# Mutational analysis of a nanobody designed against a BrnT family toxin

The target is a bacterial BrnT family toxin: MDFDFIWDDEKYQRVVADHAVRFYEVVSAFDDPNGYETNDPAGHSDRWLWVGQTVQGRILAVVYTEEELPLYRLITAFDAEGRWLDAYHQRQRI

The starting nanobody, numbered sequentially along its chain, is: EVQLVESGGGLVQPGGSLRLSCAASGFTFGDNKSIGWVRRAPGKGEELVARIFPWTGDTYYADSVKGRFTISADISKNTAYLQMNSLRVEDTAVYYCARRGISEDTGRMKLIWGQGTLVTVSS

In silico complex, binder last:
């Protein structure tokens, strides 16, 4: 992958503390071929949500921006739940 | 293979209009991945201009083009469009359409884009 990711240290430390999500897990989730993209759930027009499965099977929701292409600035990440998790599983049905 | 082919660029005067097309093959726009337009002006980096999520119809525009550019997608033709109105000299750039795709060799996600189409806005 030619993507470079950056994460503000304060935001990253909060994500680790609150959600136990590590940077390498986010990178892994972006490599999920079944992952999907949508708008930020909080309604910020310049933020995106990626829902993808890590190589360990954890399904994450990742909020990020593309303000510094080709760099992706990570905002937050947490376990996908509710409609995001449901949509992820429905995308995999054949 | 996943391919994107841009077209519709050309020379236009300030205040003019152009419509860019992005024809896709190897995937359908009905999947859960967005299509974006990225531009590279002479001597500058890449700027995300617009993005559409075809499955929801949601759109995004950079502040520099809001109100002037409109992105759309025609799923039946597997084609995305960028309507550019009220063009300015600073809109001069090579325009690429782009989406994410998986490298078959590595399983890694990468950004896929075509060769680009040149837009020149000049008197």
């Amino acid at each position: 992958m030619d993507f470079d990711f950056i994460w503000d240290d304060e935001k990253y430390q909060r994500v680790v503390a609150d959600h136990a999500v590590r940077f390498y897990e986010v990178v892994s989730a972006f490599d999920d071929p079944n992952g999907y993209e949508t708008n930020d759930p909080a309604g910020h027009s310049d933020r995106w949500l990626w829902v993808g499965q890590t190589v360990q099977g954890r399904i994450l929701a990742v909020v990020y921006t593309e303000e510094e292409l080709p760099l992706y600035r990570l905002i937050t990440a947490f376990d996908a739940e509710g409609r995001w998790l449901d949509a992820y599983h429905q995308r995999q049905r054949i | 293979e996943v391919q994107l082919v841009e077209s519709g660029g050309g020379l236009v005067q300030p205040g003019g209009s152009l419509r860019l097309s992005c024809a896709a093959s190897g995937f359908t726009f009905g999947d859960n991945k967005s299509i974006g337009w990225v531009r590279r002006a002479p001597g500058k980096g890449e700027e995300l201009v617009a993005r559409i999520f075809p499955w929801t119809g949601d759109t995004y525009y950079a502040d520099s083009v809001k109100g002037r550019f409109t992105i759309s997608a025609d799923i039946s033709k597997n084609t995305a469009y960028l309507q550019m109105n009220s063009l300015r000299v600073e809109d001069t750039a090579v325009y690429y359409c782009a989406r994410r795709g998986i490298s078959e060799d590595t399983g890694r996600m990468k950004l896929i884009w075509g060769q680009g189409t040149l837009v020149t806005v000049s008197s």

All structures and binding outcomes described here come from computation rather than from measurement.

(1) The first mutant carries K33N and I102T. Binder K33, in CDR1, hydrogen-bonds to the backbone of target P33 and G35, while I102, in CDR3, rests against that same proline. With these mutations, predicted binding appears diminished, so the starting design remains the parent sequence. The mutant cannot be placed reliably on the target, and the two effects cannot be separated.

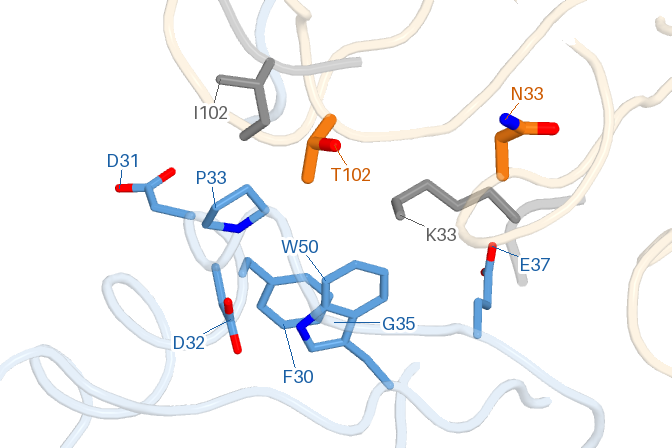
K33N and I102T near target P33 and G35, with old side chains in gray, new ones in orange and target residues in blue. Each close-up shows one of several predicted models, with close polar atoms joined by dashes; the text follows the consensus of the predictions, so the two can differ.

(2) R51K and F53H alter CDR2, where R51 forms a salt bridge with target E66 and lies against W48, and F53 contacts target E37, T38 and W48. This mutant's modelled binding is weaker than that of the parent sequence. No dependable pose emerges, but lysine's shorter reach or histidine's greater polarity may suit the surface around target W48 poorly.

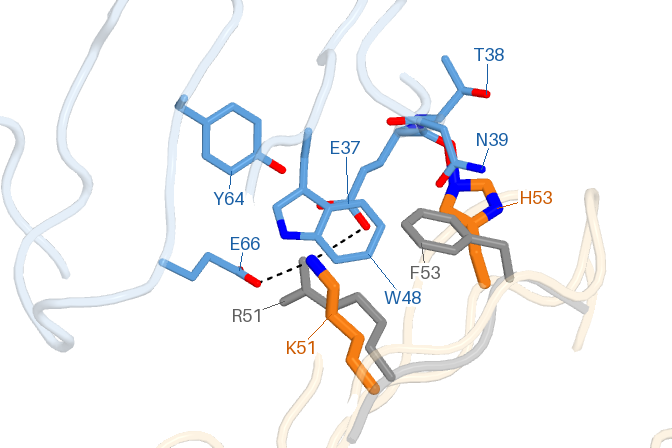
R51K and F53H near target E37, T38, W48 and E66.

(3) R108Y replaces a CDR3 arginine that lies against target D31 and pairs with its charge. The prediction is for worse binding. The mutant's position is uncertain; a bulky, uncharged ring may be a poor neighbour for this aspartate.

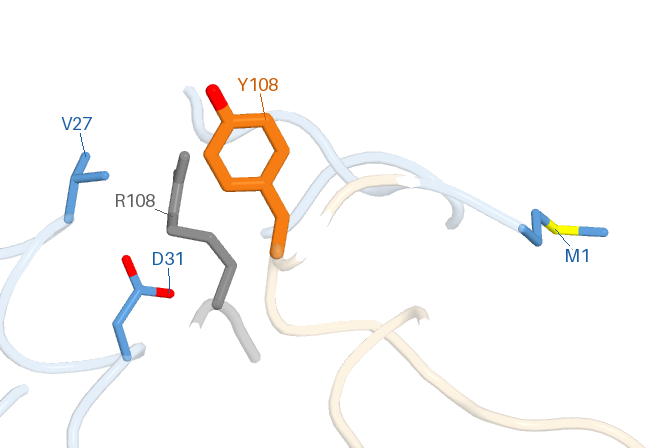
R108Y near target M1, V27 and D31.

(4) R100F and M109F put two phenylalanines into CDR3. R100 forms salt bridges with target E37 and E66, hydrogen-bonds to Y64 and Y72, and touches F3. Binder M109 contacts target F3 and W50, and its backbone bonds to target D31. Binding after these mutations is predicted to be weaker. There is no reliable structure, though removing a positive charge beside the glutamates is a plausible cost.

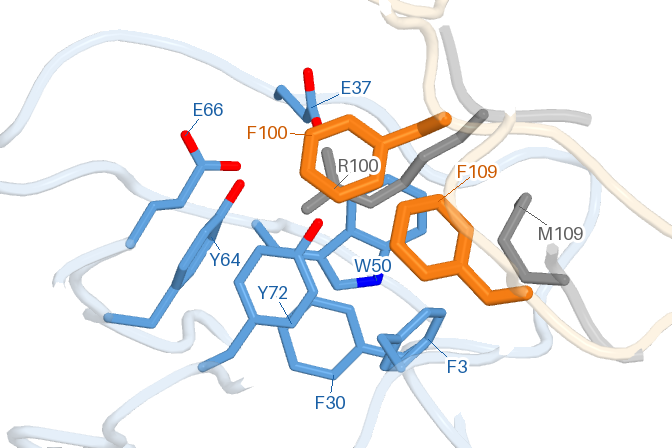
R100F and M109F near target F3, E37, W50 and E66.

(5) R51N and F53Y replace the CDR2 arginine paired with target E66 and the ring lying on target E37, T38 and W48. For this mutant, computed association is disfavored relative to the parent sequence. Its contacts are unresolved. Asparagine cannot maintain a salt bridge, which may explain the loss, although the added hydroxyl could also contribute.

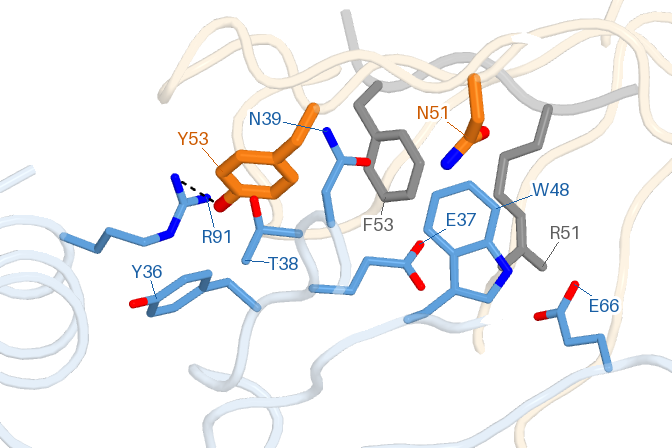
R51N and F53Y near target T38, W48 and E66.

(6) N32Y enlarges a CDR1 residue that touches target Y36 and R91. In its presence, predicted binding appears essentially unaffected, and the parent sequence is retained. Y32 contacts target R91 and I94 and makes a backbone-to-backbone hydrogen bond with target E37, but no longer touches Y36. Elsewhere, binder I102 reaches target D31 while R100 leaves target F3, so gains and losses may cancel.

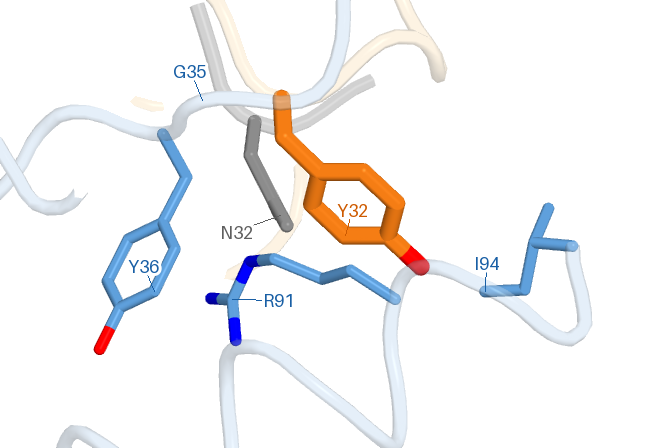
N32Y near target Y36, R91 and I94.

(7) R51E, F53Q and R100Y span CDR2 and CDR3. Both arginines pair with target E66, R100 also pairs with target E37, and F53 lies against target E37, T38 and W48. The triple mutant's expected binding is weaker than that of the parent sequence. No trustworthy pose is found, but removing two positive charges and adding a negative one probably opposes this acidic patch.

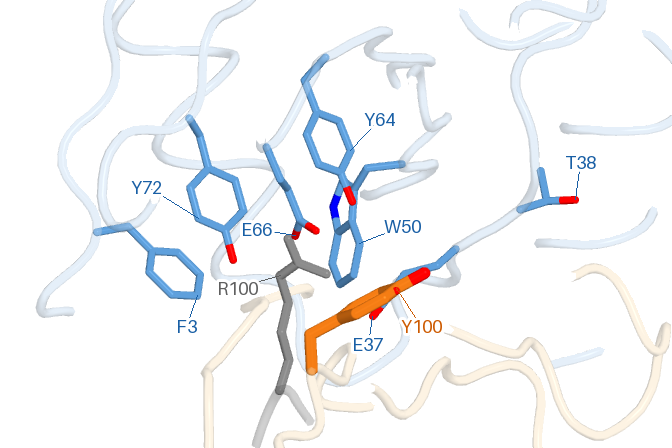
R100Y, laid onto the parent's pose, near target E37, Y64, E66 and Y72.

(8) N32K changes the CDR1 contact with target Y36 and R91, and D58S changes a CDR2 hydrogen-bond partner of target N39. The prediction is for better binding, and this mutant becomes the parent sequence. Those contacts all persist. K32 adds hydrogen bonds to the backbone of target A87 and Q90, and the backbones of binder K32 and S34 now bond to target E37. The new bonds may help, as may the more positive charge facing an acidic target, but neither mutation is tested alone.

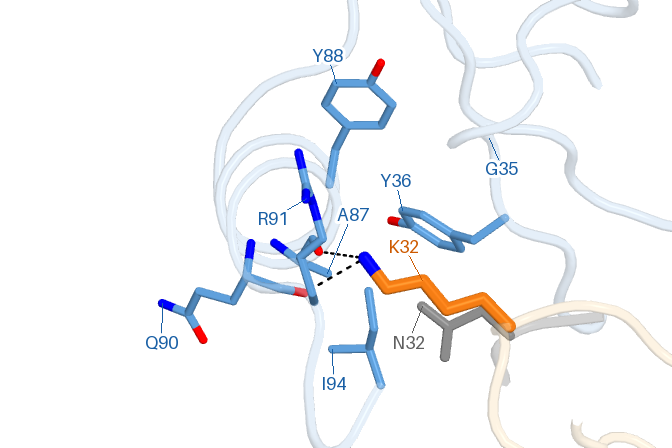
N32K near target Y36, A87, Q90 and R91.

(9) F53L removes a ring from CDR2, and I102Y adds one to CDR3. In the current parent, F53 contacts target E37, T38, N39 and W48, and I102 contacts target D31 and P33. Modelled binding after these mutations is stronger, and both are carried forward. L53 keeps all its partners but N39, and Y102 rests on target P33. Binder T56 now bonds to target N39 and R51 packs against target E66, although K32 loses its bonds to target A87 and Q90. The smaller leucine may let CDR2 settle closer, but the tyrosine could equally be responsible.

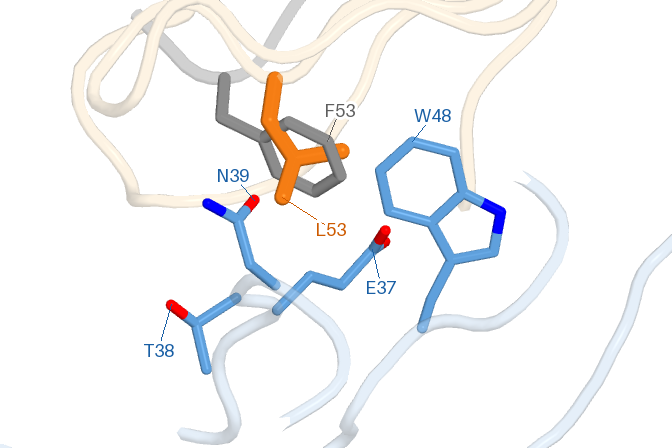
F53L near target E37, T38, N39 and W48.

(10) R51E and R108H replace two arginines. R51 now forms salt bridges with target E37 and E66, bonds to Y64 and touches W48, while binder R108 pairs with target D31. For this mutant, predicted association is strongly disfavored relative to the parent sequence. The binding mode is undetermined, though a carboxylate at position 51 would likely be repelled by the target glutamates.

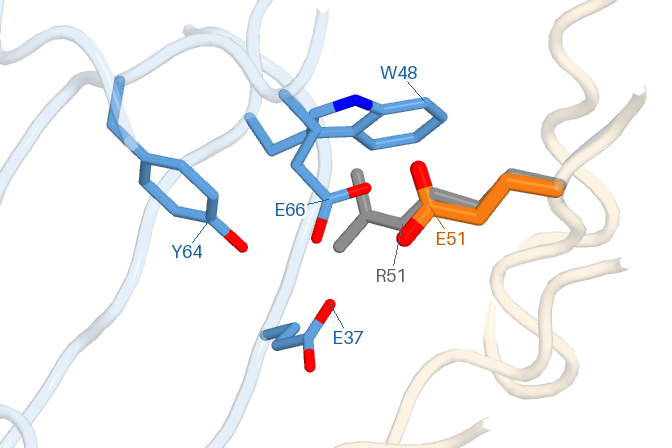
R51E, laid onto the parent's pose, near target E37, W48, Y64 and E66.

(11) W55K replaces a CDR2 tryptophan that lies against target E37 and hydrogen-bonds to its backbone. With lysine here, computed binding appears diminished. K55 makes no lasting contact, and neighbouring T56 loses its hold on target N39; a new salt bridge between binder K110 and target D2 does not compensate. The indole probably steadies this part of the loop in a way that extra positive charge cannot.

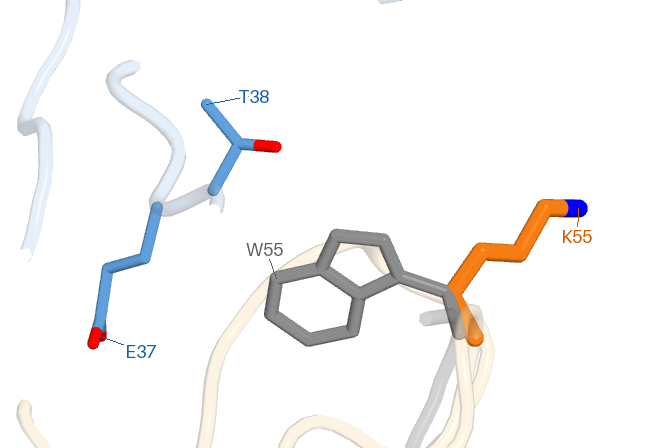
W55K near target E37 and T38.

(12) R51K and T56H both fall in CDR2, where R51 engages target E37, W48, Y64 and E66, and T56 bonds to target N39. This mutant's predicted binding is weaker than that of the parent sequence. K51 preserves the salt bridges but loses the hydrogen bond to Y64, H56 only grazes target T38 and N39, and binder W55 stops packing against target E37. Charge alone therefore seems insufficient, with hydrogen-bond geometry mattering at one or both positions.

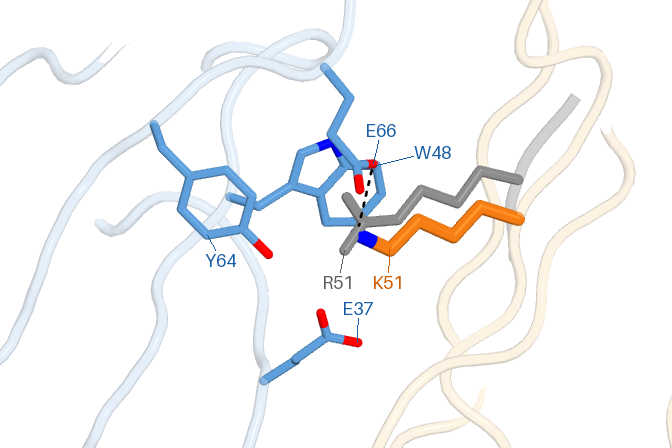
R51K near target E37, W48, Y64 and E66.

(13) K33R exchanges a CDR1 lysine that bonds to the backbone of target G35, touches target W50 and sits near the like charge of target R91. The prediction is for better binding, and the mutation joins the parent sequence. R33 keeps these neighbours and adds a hydrogen bond to the backbone of target P33. Its broad guanidinium group probably spans the backbone carbonyls better than an amine does, despite the nearby positive charge.

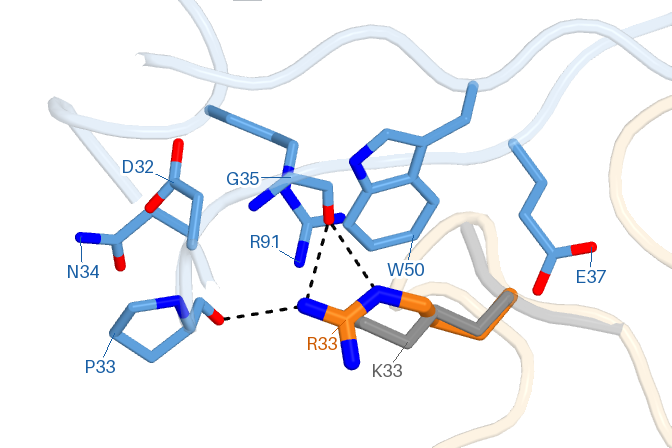
K33R near target P33, G35, W50 and R91.

(14) F29L, R100K and R108T are made together. F29, in CDR1, has no persistent target contact. In CDR3, R100 pairs with target E37 and E66 and meets F3, Y64 and Y72, while R108 pairs with target D31. Binding after these mutations is predicted to be stronger, and all three are kept. K100 retains the salt bridges and the Y64 hydrogen bond, and now packs against target F30, W50 and Y72. T108 touches target D31 without a salt bridge, and L29 still has no stable partner. Lysine may fit the aromatic surroundings better, although its contribution is not isolated.

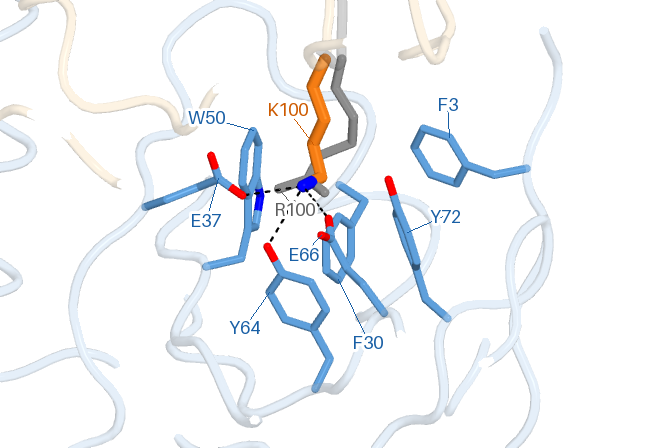
R100K near target F30, E37, W50, Y64, E66 and Y72.

(15) Y102N and L111W alter CDR3. Y102 lies against target D31 and P33, and L111 touches target M1 and bonds to it backbone to backbone. For this mutant, modelled association is heavily disfavored relative to the parent sequence. N102 retains only the aspartate contact, and W111 leaves M1 for target L69 and Y72. Uncovering the proline, releasing the target's N-terminus, or both could account for the loss.

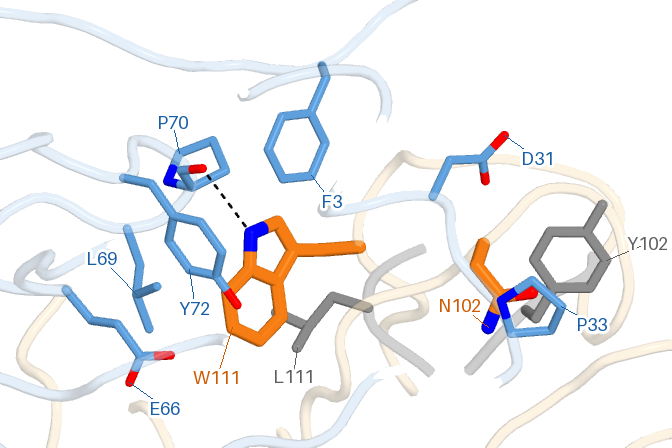
Y102N and L111W near target D31, P33, L69 and Y72.

(16) K32G and K100P remove two lysines. K32 touches target Y36 and bonds to the backbone of target E37, while K100 pairs with target E37 and E66 amid aromatic residues. With these mutations, predicted binding appears greatly diminished. G32 keeps only the backbone bond, and P100 touches only target F3. The lost salt bridges are a likely cause, though glycine and proline may also disturb their loops.

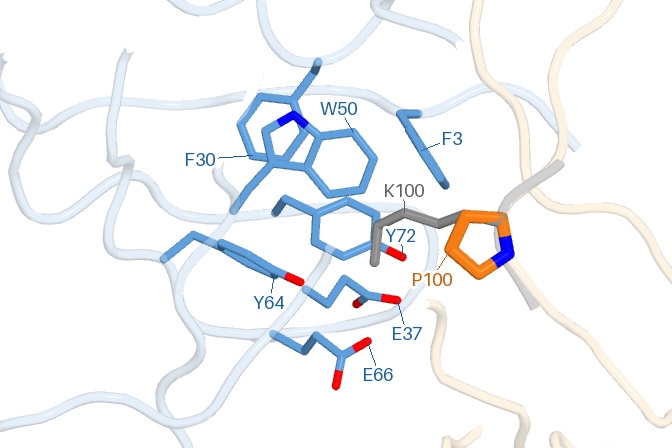
K100P near target F3, E37, W50 and E66.

(17) R33S, K100F and K110I replace three basic residues. R33 bonds to the backbone of target P33 and G35, K100 pairs with target E37 and E66, and K110, also in CDR3, pairs with target D2. This mutant's computed binding is far weaker than that of the parent sequence. No credible placement is obtained, but losing so much positive charge presumably reduces attraction to the acidic surface.

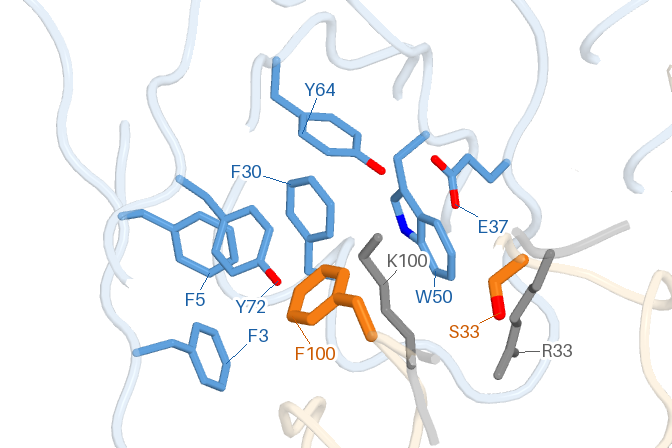
R33S and K100F near target F30, E37, W50 and Y64.

(18) L53K and Y102F change the leucine lying on target E37, T38 and W48 and the tyrosine lying on target D31 and P33. The prediction is for much worse binding, and neither mutation is kept. New contacts cannot be assigned. Partly burying a charge at position 53 may be costly, although a role for the missing hydroxyl cannot be excluded.

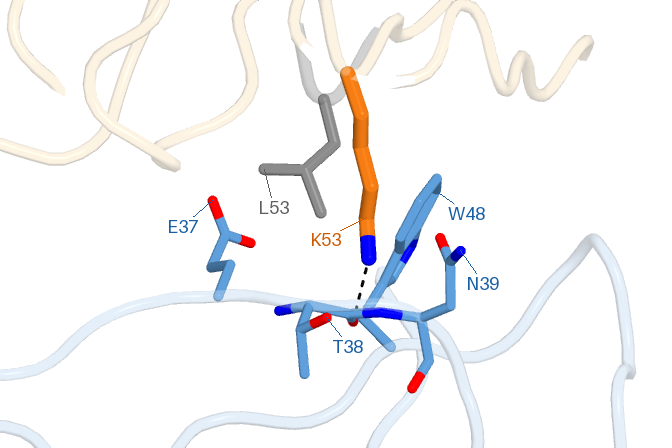
L53K near target E37, T38, N39 and W48.

The best design overall is mutant 14, which carries F29L, N32K, K33R, F53L, D58S, R100K, I102Y and R108T. Its interface is modelled with confidence, and it is predicted to bind far better than the starting nanobody.

Its sequence is: EVQLVESGGGLVQPGGSLRLSCAASGFTLGDKRSIGWVRRAPGKGEELVARILPWTGSTYYADSVKGRFTISADISKNTAYLQMNSLRVEDTAVYYCARKGYSEDTGTMKLIWGQGTLVTVSS

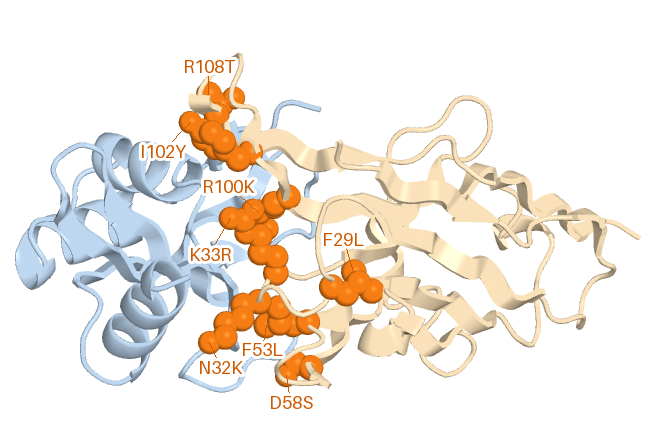
The final complex, with the target in pale blue, the binder in pale orange and side chains that differ from the start as orange spheres.

The predictions favor a binder that meets target E37 and E66 with positive side chains at positions 51 and 100, arginine and lysine respectively in the best design. In CDR1, they favor R33 bonding to the target backbone, alongside K32 and S34, whose backbones bond to target E37. In CDR2, the preferred combination is nonpolar L53 against target W48, the large ring of W55, and small hydroxyl-bearing T56 and S58 at target N39. In CDR3, it has Y102 over target P33, M109 against target F3 and W50, and K110 and L111 holding the target's N-terminus.

The predictions argue against lysine at binder position 55 and tyrosine at 108, each tested alone, although 108 accepts a small neutral threonine. Combined mutants also caution against an acidic or neutral residue at 51, an uncharged one at 100, a polar or charged one at 53, a small polar one at 102, and tryptophan at 111. Positive charge appears to help only where the side chain also fits and finds a partner.